Mutating a minibinder against bacterial NADH pyrophosphatase

The target, bacterial NADH pyrophosphatase: MATPEFIQHLRRSIGHDLLWLPGCTAVVLHEGRVLLGRRADNGNWGLITGIVEPGEDPGVATRRECLEETGVEITVDALVRVKAGGEVQFPNGDRCQFLDHTFLCSYLSGDARVADDESLAVDWYPVDELPPMPEHQAERLRAALEFTGRTGFES

The starting minibinder: GRRRSRRSRRRAEQFIAFIETYRRLAEKRGSPEEAEEELYRIMYRAADFGQDDDNEGLSTFEDIRRVLAYLREHPGASPEEVIEELDL

This is the structural model for those sequences.
Amino acid sequence: MATPEFIQHLRRSIGHDLLWLPGCTAVVLHEGRVLLGRRADNGNWGLITGIVEPGEDPGVATRRECLEETGVEITVDALVRVKAGGEVQFPNGDRCQFLDHTFLCSYLSGDARVADDESLAVDWYPVDELPPMPEHQAERLRAALEFTGRTGFES
Amino acid sequence: GRRRSRRSRRRAEQFIAFIETYRRLAEKRGSPEEAEEELYRIMYRAADFGQDDDNEGLSTFEDIRRVLAYLREHPGASPEEVIEELDL
Repeated sequence: MATPEFIQHLRRSIGHDLLWLPGCTAVVLHEGRVLLGRRADNGNWGLITGIVEPGEDPGVATRRECLEETGVEITVDALVRVKAGGEVQFPNGDRCQFLDHTFLCSYLSGDARVADDESLAVDWYPVDELPPMPEHQAERLRAALEFTGRTGFES
Repeated sequence: GRRRSRRSRRRAEQFIAFIETYRRLAEKRGSPEEAEEELYRIMYRAADFGQDDDNEGLSTFEDIRRVLAYLREHPGASPEEVIEELDL
């Protein structure tokens, strides 16, 4: 999937200046396993993530991203955590900062597969036998596994 | 300096994945410029929403730029050659 058109349009006006964007993260659980993807750009395993588009609710974006990247249909069950990320700078100089919305999700249907060029692999891992992945990804997964019905946020 | 064992190996694996993806895209798109644009879009779309604590990790875009420049000059270079030549 390509960069959303609205971001391309904004970049023509603001260049590389900081963009504040809403993001979404799917913790998709099924029978003690979590759905993970391996990023094509660096080979790291992690959760399914994406950018929330203008006019789109974060839970809707979460379902859309999961389907587009893996072919898996999910229910989005709860908002686990809302957290601001640090600044990210891309090799072309673009700067972004995301407000992440992490959702607890359940498998509904579909065979997990690589469905676009953004992943090298997609697979289900037991939640107690995870592959190596970045700490910030592990924190999101942990938050979802420990979810007690109260959405987490800093204040 | 001497390469660090686990951290240095993990970083090398990340660059191997990056280089292999670049080549796959370059074959599909037919030009280095288009492959680089698609790589940026993949990075942008899949951006981390947090930061790793590793000072030498993915936060140094200078090394990514060096790899891309090298591959434009040496399109047949192996990932191992690139990593050794650029001291990654």

All structures and binding effects here were predicted by a model, and experiments might show something different.

1. Mutating phenylalanine 49 to valine and glutamine 51 to leucine, in the loop after the binder's second helix, left predicted affinity about the same. Phe49 had rested against target Gly23, Thr49, Phe98, Asp100 and Arg140, and Gln51 had hydrogen-bonded to the target's Glu87 backbone. Their replacements only grazed the target, suggesting that those contacts were dispensable. The starting design was retained.

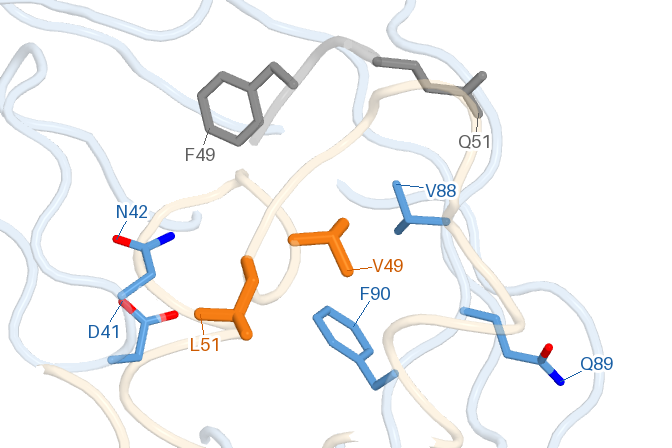
Phenylalanine 49 to valine and glutamine 51 to leucine near target Asn42 and Val88, with the old binder overlaid on the new pose (old side chains gray, new orange, target residues blue). These views use one predicted model apiece and draw its polar contacts as dashes; the discussion ignores those that don't recur across predictions.

2. Phenylalanine 49 to tyrosine, with arginine 65 to glutamine in the third helix, made little difference to predicted binding and was not kept. Tyr49 made only glancing contacts, while Gln65 preserved the arginine's hydrogen bond to the backbone of target Pro91.

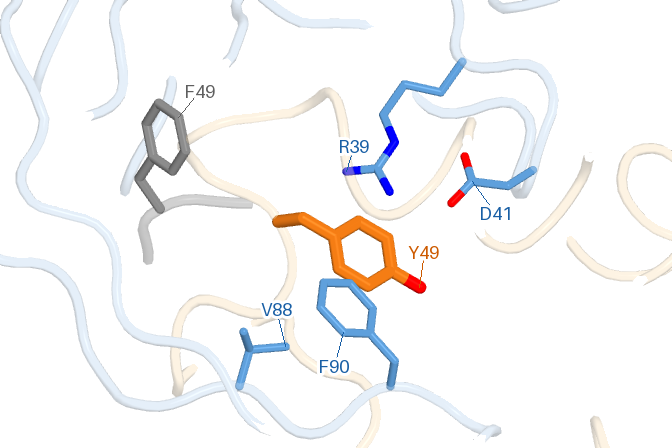
Phenylalanine 49 to tyrosine near target Asp41 and Val88, with the old binder overlaid on the new pose.

3. With alanine 17 to threonine in the first helix and phenylalanine 61 to asparagine in the third, the design was predicted to bind better and became the best design so far. Thr17 stayed against target Asn42. Asn61 still touched target Phe90 and Pro91 and added a hydrogen bond to the Gln89 backbone. An amide suits exposed backbone, which may explain the gain, though neither mutation was tested alone.

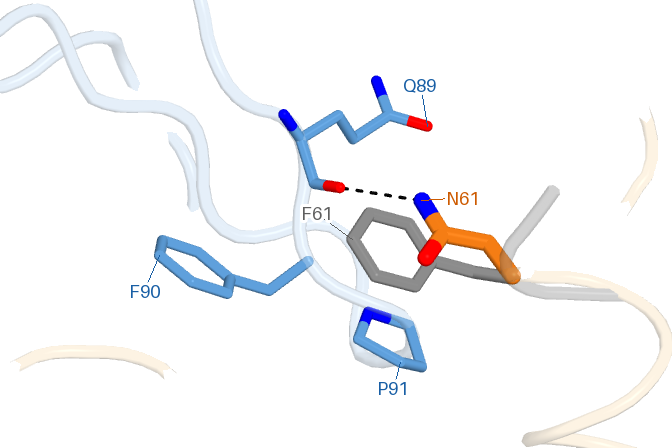
Phenylalanine 61 to asparagine beside target Gln89, Phe90 and Pro91.

4. Arginine 45 to phenylalanine in the second helix, phenylalanine 49 to tyrosine in the loop and isoleucine 64 to alanine in the third helix lowered predicted affinity and were discarded. Tyr49 kept the old ring's packing, and Ala64 still reached target Pro91. The likeliest cost was at position 45, where an uncharged ring gave up salt bridges to target Glu65, Glu69 and Glu118.

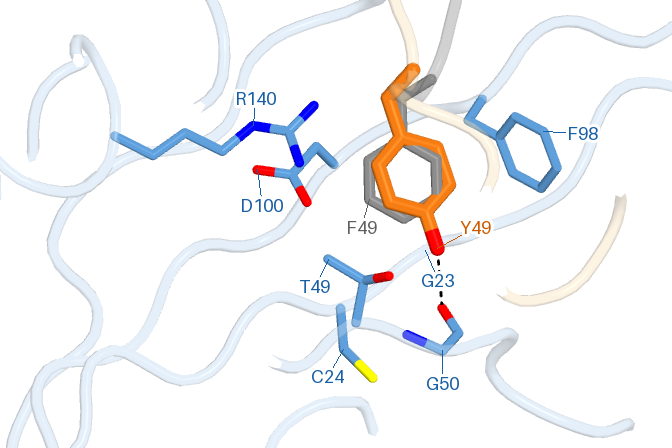
Phenylalanine 49 to tyrosine among target Thr49, Gly50, Phe98 and Arg140.

5. This step combined leucine 25 to phenylalanine in the first helix, glutamate 38 to arginine in the second and alanine 47 to glycine in the loop. Predicted affinity rose, and all three were carried forward. Glu38 had sat close to the like charge of target Asp117; Arg38 formed a salt bridge there, plausibly turning repulsion into attraction. Phe25 lay against the same aspartate, as leucine had, while Gly47 shed most of alanine's contact with target Phe90 and Phe98.

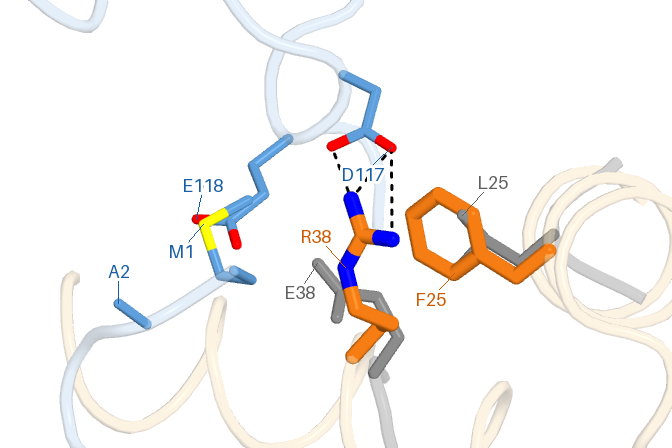
Glutamate 38 to arginine and leucine 25 to phenylalanine near target Asp117 and Glu118.

6. A design carrying glutamine 14 to arginine in the first helix and isoleucine 42 to serine in the second was predicted to bind worse and was dropped. Arg14 lost glutamine's hydrogen bond to target Asn44. The smaller Ser42 no longer reached target Ala40, and binder Phe18 lost its packing against target Asp41. Either mutation could have loosened this patch.

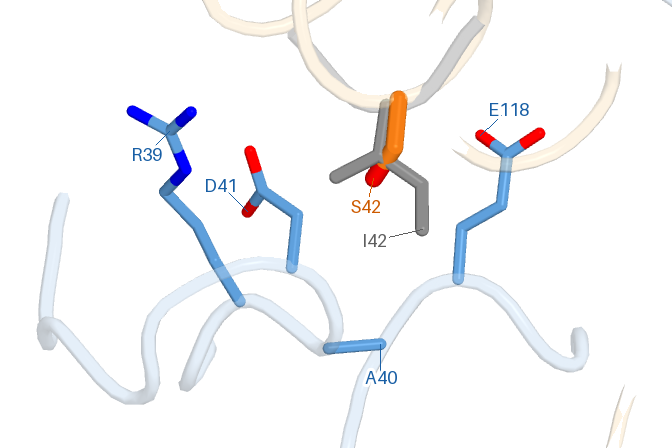
Isoleucine 42 to serine beside target Ala40, Asp41 and Glu118.

7. After phenylalanine 18 to tyrosine in the first helix, arginine 41 to glutamate in the second and glutamine 51 to lysine in the loop, predicted affinity fell, so none was kept. Glu41 hydrogen-bonded to the target's N-terminal backbone, but replaced a salt bridge to target Glu118 with a probably unfavorable pairing of like charges. Tyr18 lost a backbone hydrogen bond to target Asp41, and position 51 had no lasting contact before or after.

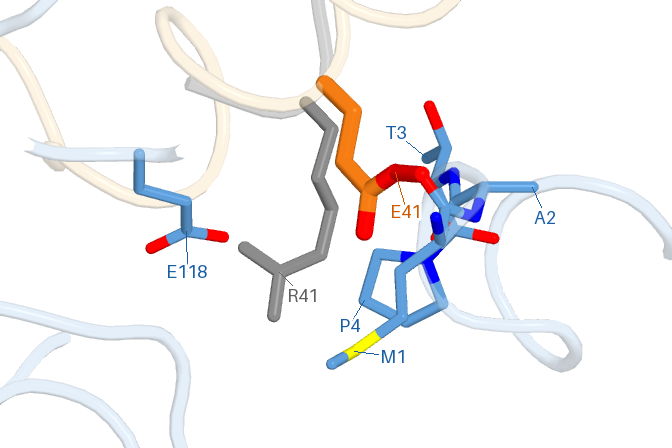
Arginine 41 to glutamate near target Ala2, Thr3 and Glu118.

8. Threonine 17 to aspartate, isoleucine 42 to methionine and phenylalanine 49 to methionine made predicted binding far worse and were rejected. Asp17 left target Asn42 for a salt bridge with target Arg38, and both methionines gained contacts. However, binder Asp48 lost its salt bridge to target Arg39, and binder Leu39 came away from target Asp41. Those losses may have mattered, but the contacts did not clearly explain so large a fall.

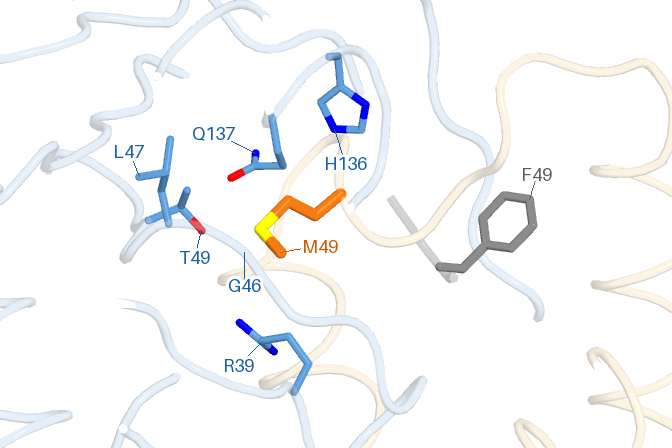
Phenylalanine 49 to methionine near target Arg39, Thr49 and Gln137, with the old binder overlaid on the new pose.

9. Arginine 41 to tryptophan, arginine 45 to lysine and phenylalanine 49 to valine raised predicted affinity, giving a new best design so far. Trp41 traded the salt bridge with target Glu118 for a hydrogen bond and spread its ring over target Thr3, Pro4, Ile7 and Ile51. Lys45 still paired with target Glu69 and Glu118, and reached Glu65 instead of Asp116. Val49 settled against target Phe90 and Pro91, whereas Phe49 had by then been only loosely engaged. Covering more nonpolar surface while keeping a positive charge at 45 probably helped, although the contributions could not be separated.

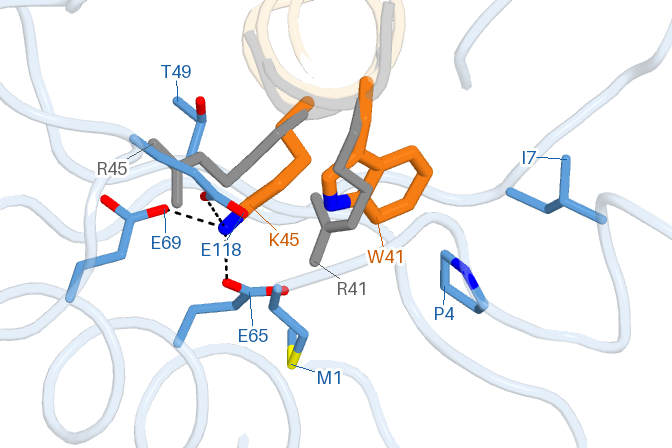
Arginine 45 to lysine and arginine 41 to tryptophan among target Pro4, Ile7, Glu65, Glu69 and Glu118.

10. With phenylalanine 18 to lysine, isoleucine 42 to valine and isoleucine 64 to phenylalanine, predicted affinity fell sharply, and the variant was set aside. Each new side chain kept its predecessor's partners, but the binder shifted on the target. Its Val49 left target Phe90 and Pro91, and its Asp48 lost a backbone hydrogen bond to target Arg39. The altered shapes may have disturbed the overall fit.

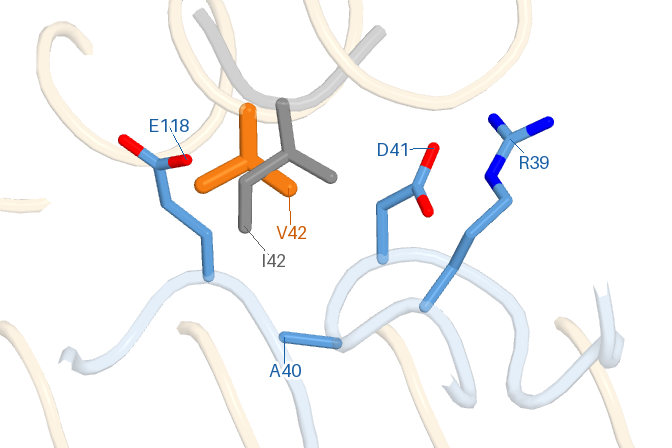
Isoleucine 42 to valine beside target Asp41 and Glu118.

11. Threonine 21 to serine in the first helix and glutamine 51 to tyrosine in the loop left predicted binding essentially unchanged and were not adopted. Ser21 kept the hydrogen bond to the target's Ala40 backbone, suggesting that threonine's methyl group mattered little. Tyr51 exchanged contact with target Asn44 for Asn42 and a hydrogen bond to the Asp41 backbone, without evident benefit.

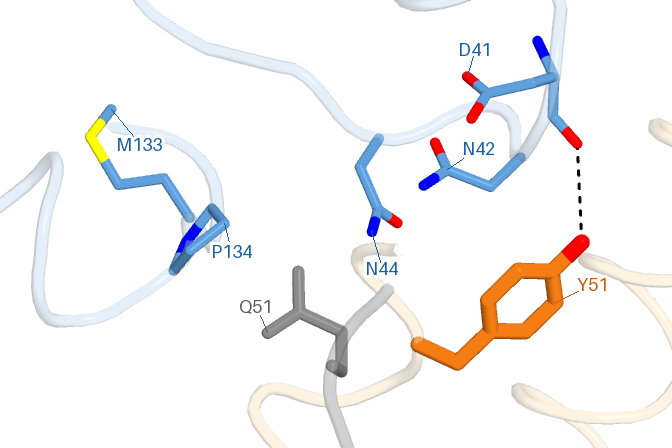
Glutamine 51 to tyrosine near target Asp41, Asn42 and Asn44.

12. Pairing glutamine 51 to tyrosine with another loop mutation, glycine 57 to glutamate, gave about the same predicted affinity, so the best design so far stood. Tyr51 again moved from target Asn44 to Asn42. Glu57 hydrogen-bonded to the backbone of target Gln89, where glycine had made no stable contact. The cost of stripping water from a carboxylate may have offset that bond.

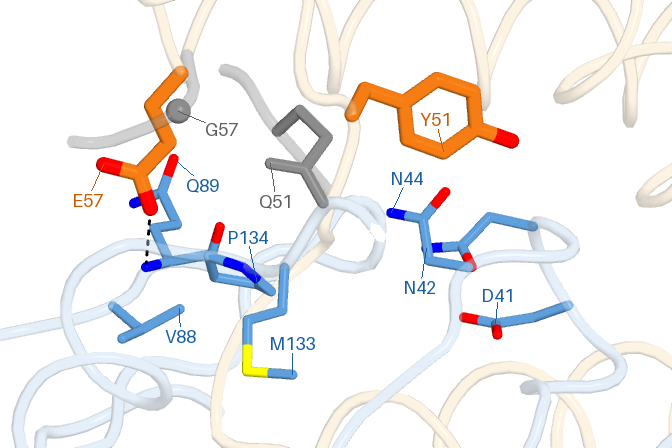
Glutamine 51 to tyrosine and glycine 57 to glutamate near target Asn42 and Gln89.

13. Asparagine 61 to tryptophan and arginine 65 to leucine, both in the third helix, gave a design predicted to bind far worse, which was abandoned. Trp61 retained the hydrogen bond to target Gln89, but leucine's side chain could not replace arginine's bond to the target's Pro91 backbone. Binder Val49 also lost contact with target Phe90. The missing donor, tryptophan's bulk or both may have been responsible.

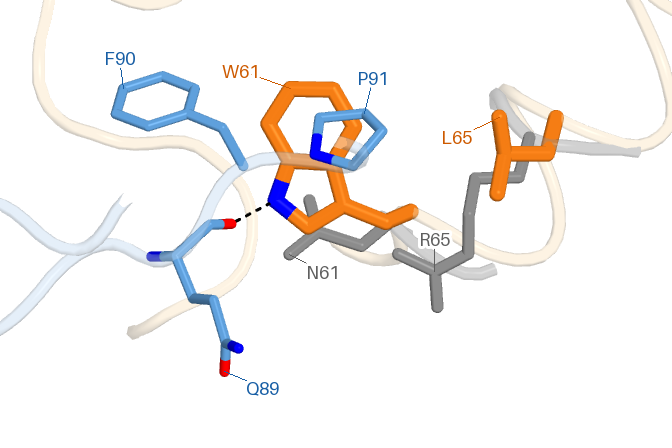
Asparagine 61 to tryptophan and arginine 65 to leucine along target Gln89, Phe90 and Pro91.

14. Threonine 17 to alanine, lysine 45 to arginine and glycine 47 to alanine, all returns to starting residues, lowered predicted affinity steeply and were not kept. Ala17 still touched target Asn42, but Arg45 lacked lysine's salt bridge to target Glu65. Ala47 pressed against target Phe90 and Phe98 while binder Val49 lost its hold on target Phe90 and Pro91. Glycine may have allowed a loop shape that alanine hindered, though this step did not isolate that effect.

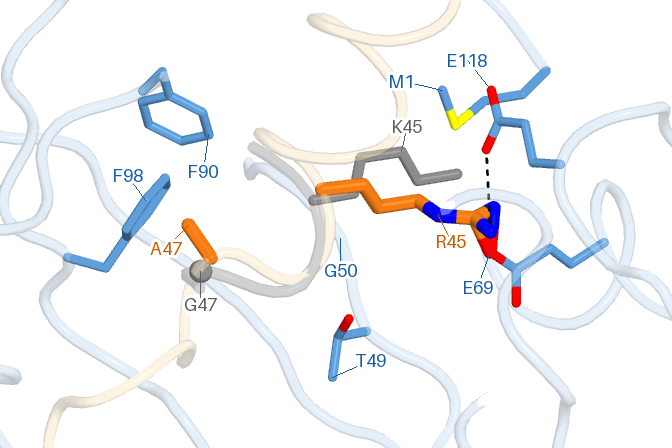
Lysine 45 to arginine and glycine 47 to alanine near target Glu69, Phe90, Phe98 and Glu118.

15. With threonine 21 to serine and arginine 24 to glycine in the first helix, plus glutamine 51 to alanine, predicted affinity held about level, and the best design so far stayed in place. Ser21 again preserved the hydrogen bond to target Ala40. Arg24 had only brushed target Leu120, and Gln51 had leaned on target Asn44; both contacts vanished at little apparent cost.

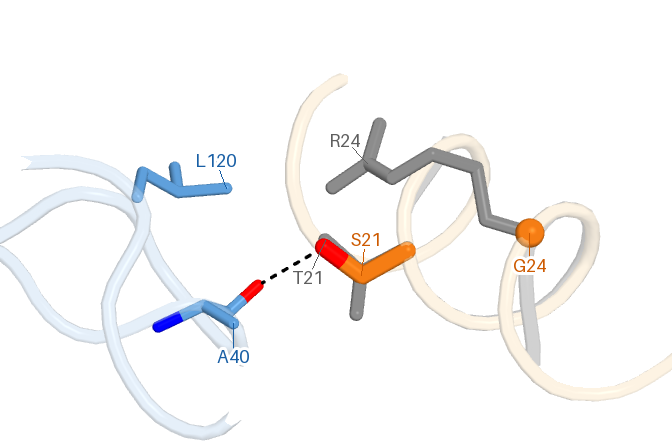
Threonine 21 to serine and arginine 24 to glycine near target Ala40 and Leu120.

The best design overall came from step 9, carried the mutations of steps 3, 5 and 9, and was predicted to bind far better than the start, with a confidently modelled interface.

Its sequence: GRRRSRRSRRRAEQFITFIETYRRFAEKRGSPEEAEERLYWIMYKAGDVGQDDDNEGLSTNEDIRRVLAYLREHPGASPEEVIEELDL

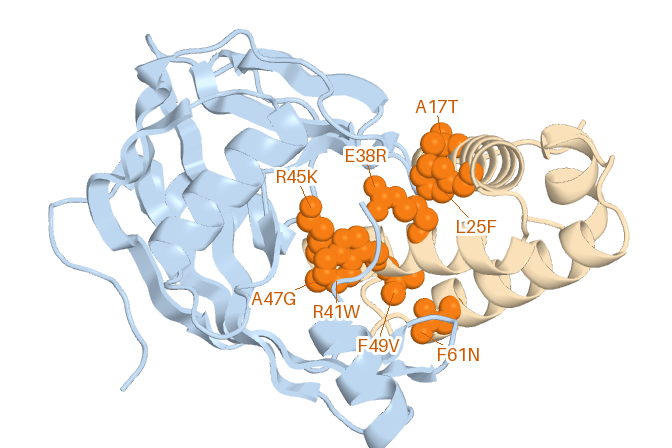
The final complex, with the target pale blue, the binder pale orange and side chains that differ from the start as orange spheres.

The predictions favored a second helix that met the target's acidic residues with positive charge: Arg38 opposite target Asp117, and Lys45 among target Glu65, Glu69 and Glu118. Alongside these, large aromatics suited the surface, with Trp41 covering target Pro4, Ile7 and Ile51 and the unchanged Tyr44 hydrogen-bonding to target Arg11 and Asp94. In the binder's loop, the favored combination was a flexible Gly47, an acidic Asp48 paired with target Arg39, and a small hydrophobic Val49. In the third helix, polar donors at 61 and 65 suited the target backbone at Gln89 and Pro91. In the first, Gln14, Thr17, Phe18 and a hydroxyl at 21 lined the target's Ala40 to Asn44 stretch.

The predictions disfavored designs with acidic residues at binder positions 38 or 41, an uncharged ring at 45, hydrophobic residues at both 61 and 65, or replacements for Phe18, Ile42 or Ile64. Added contacts at 51 and 57 brought no predicted gain. Because every step changed several residues, these preferences remained inferences from combinations.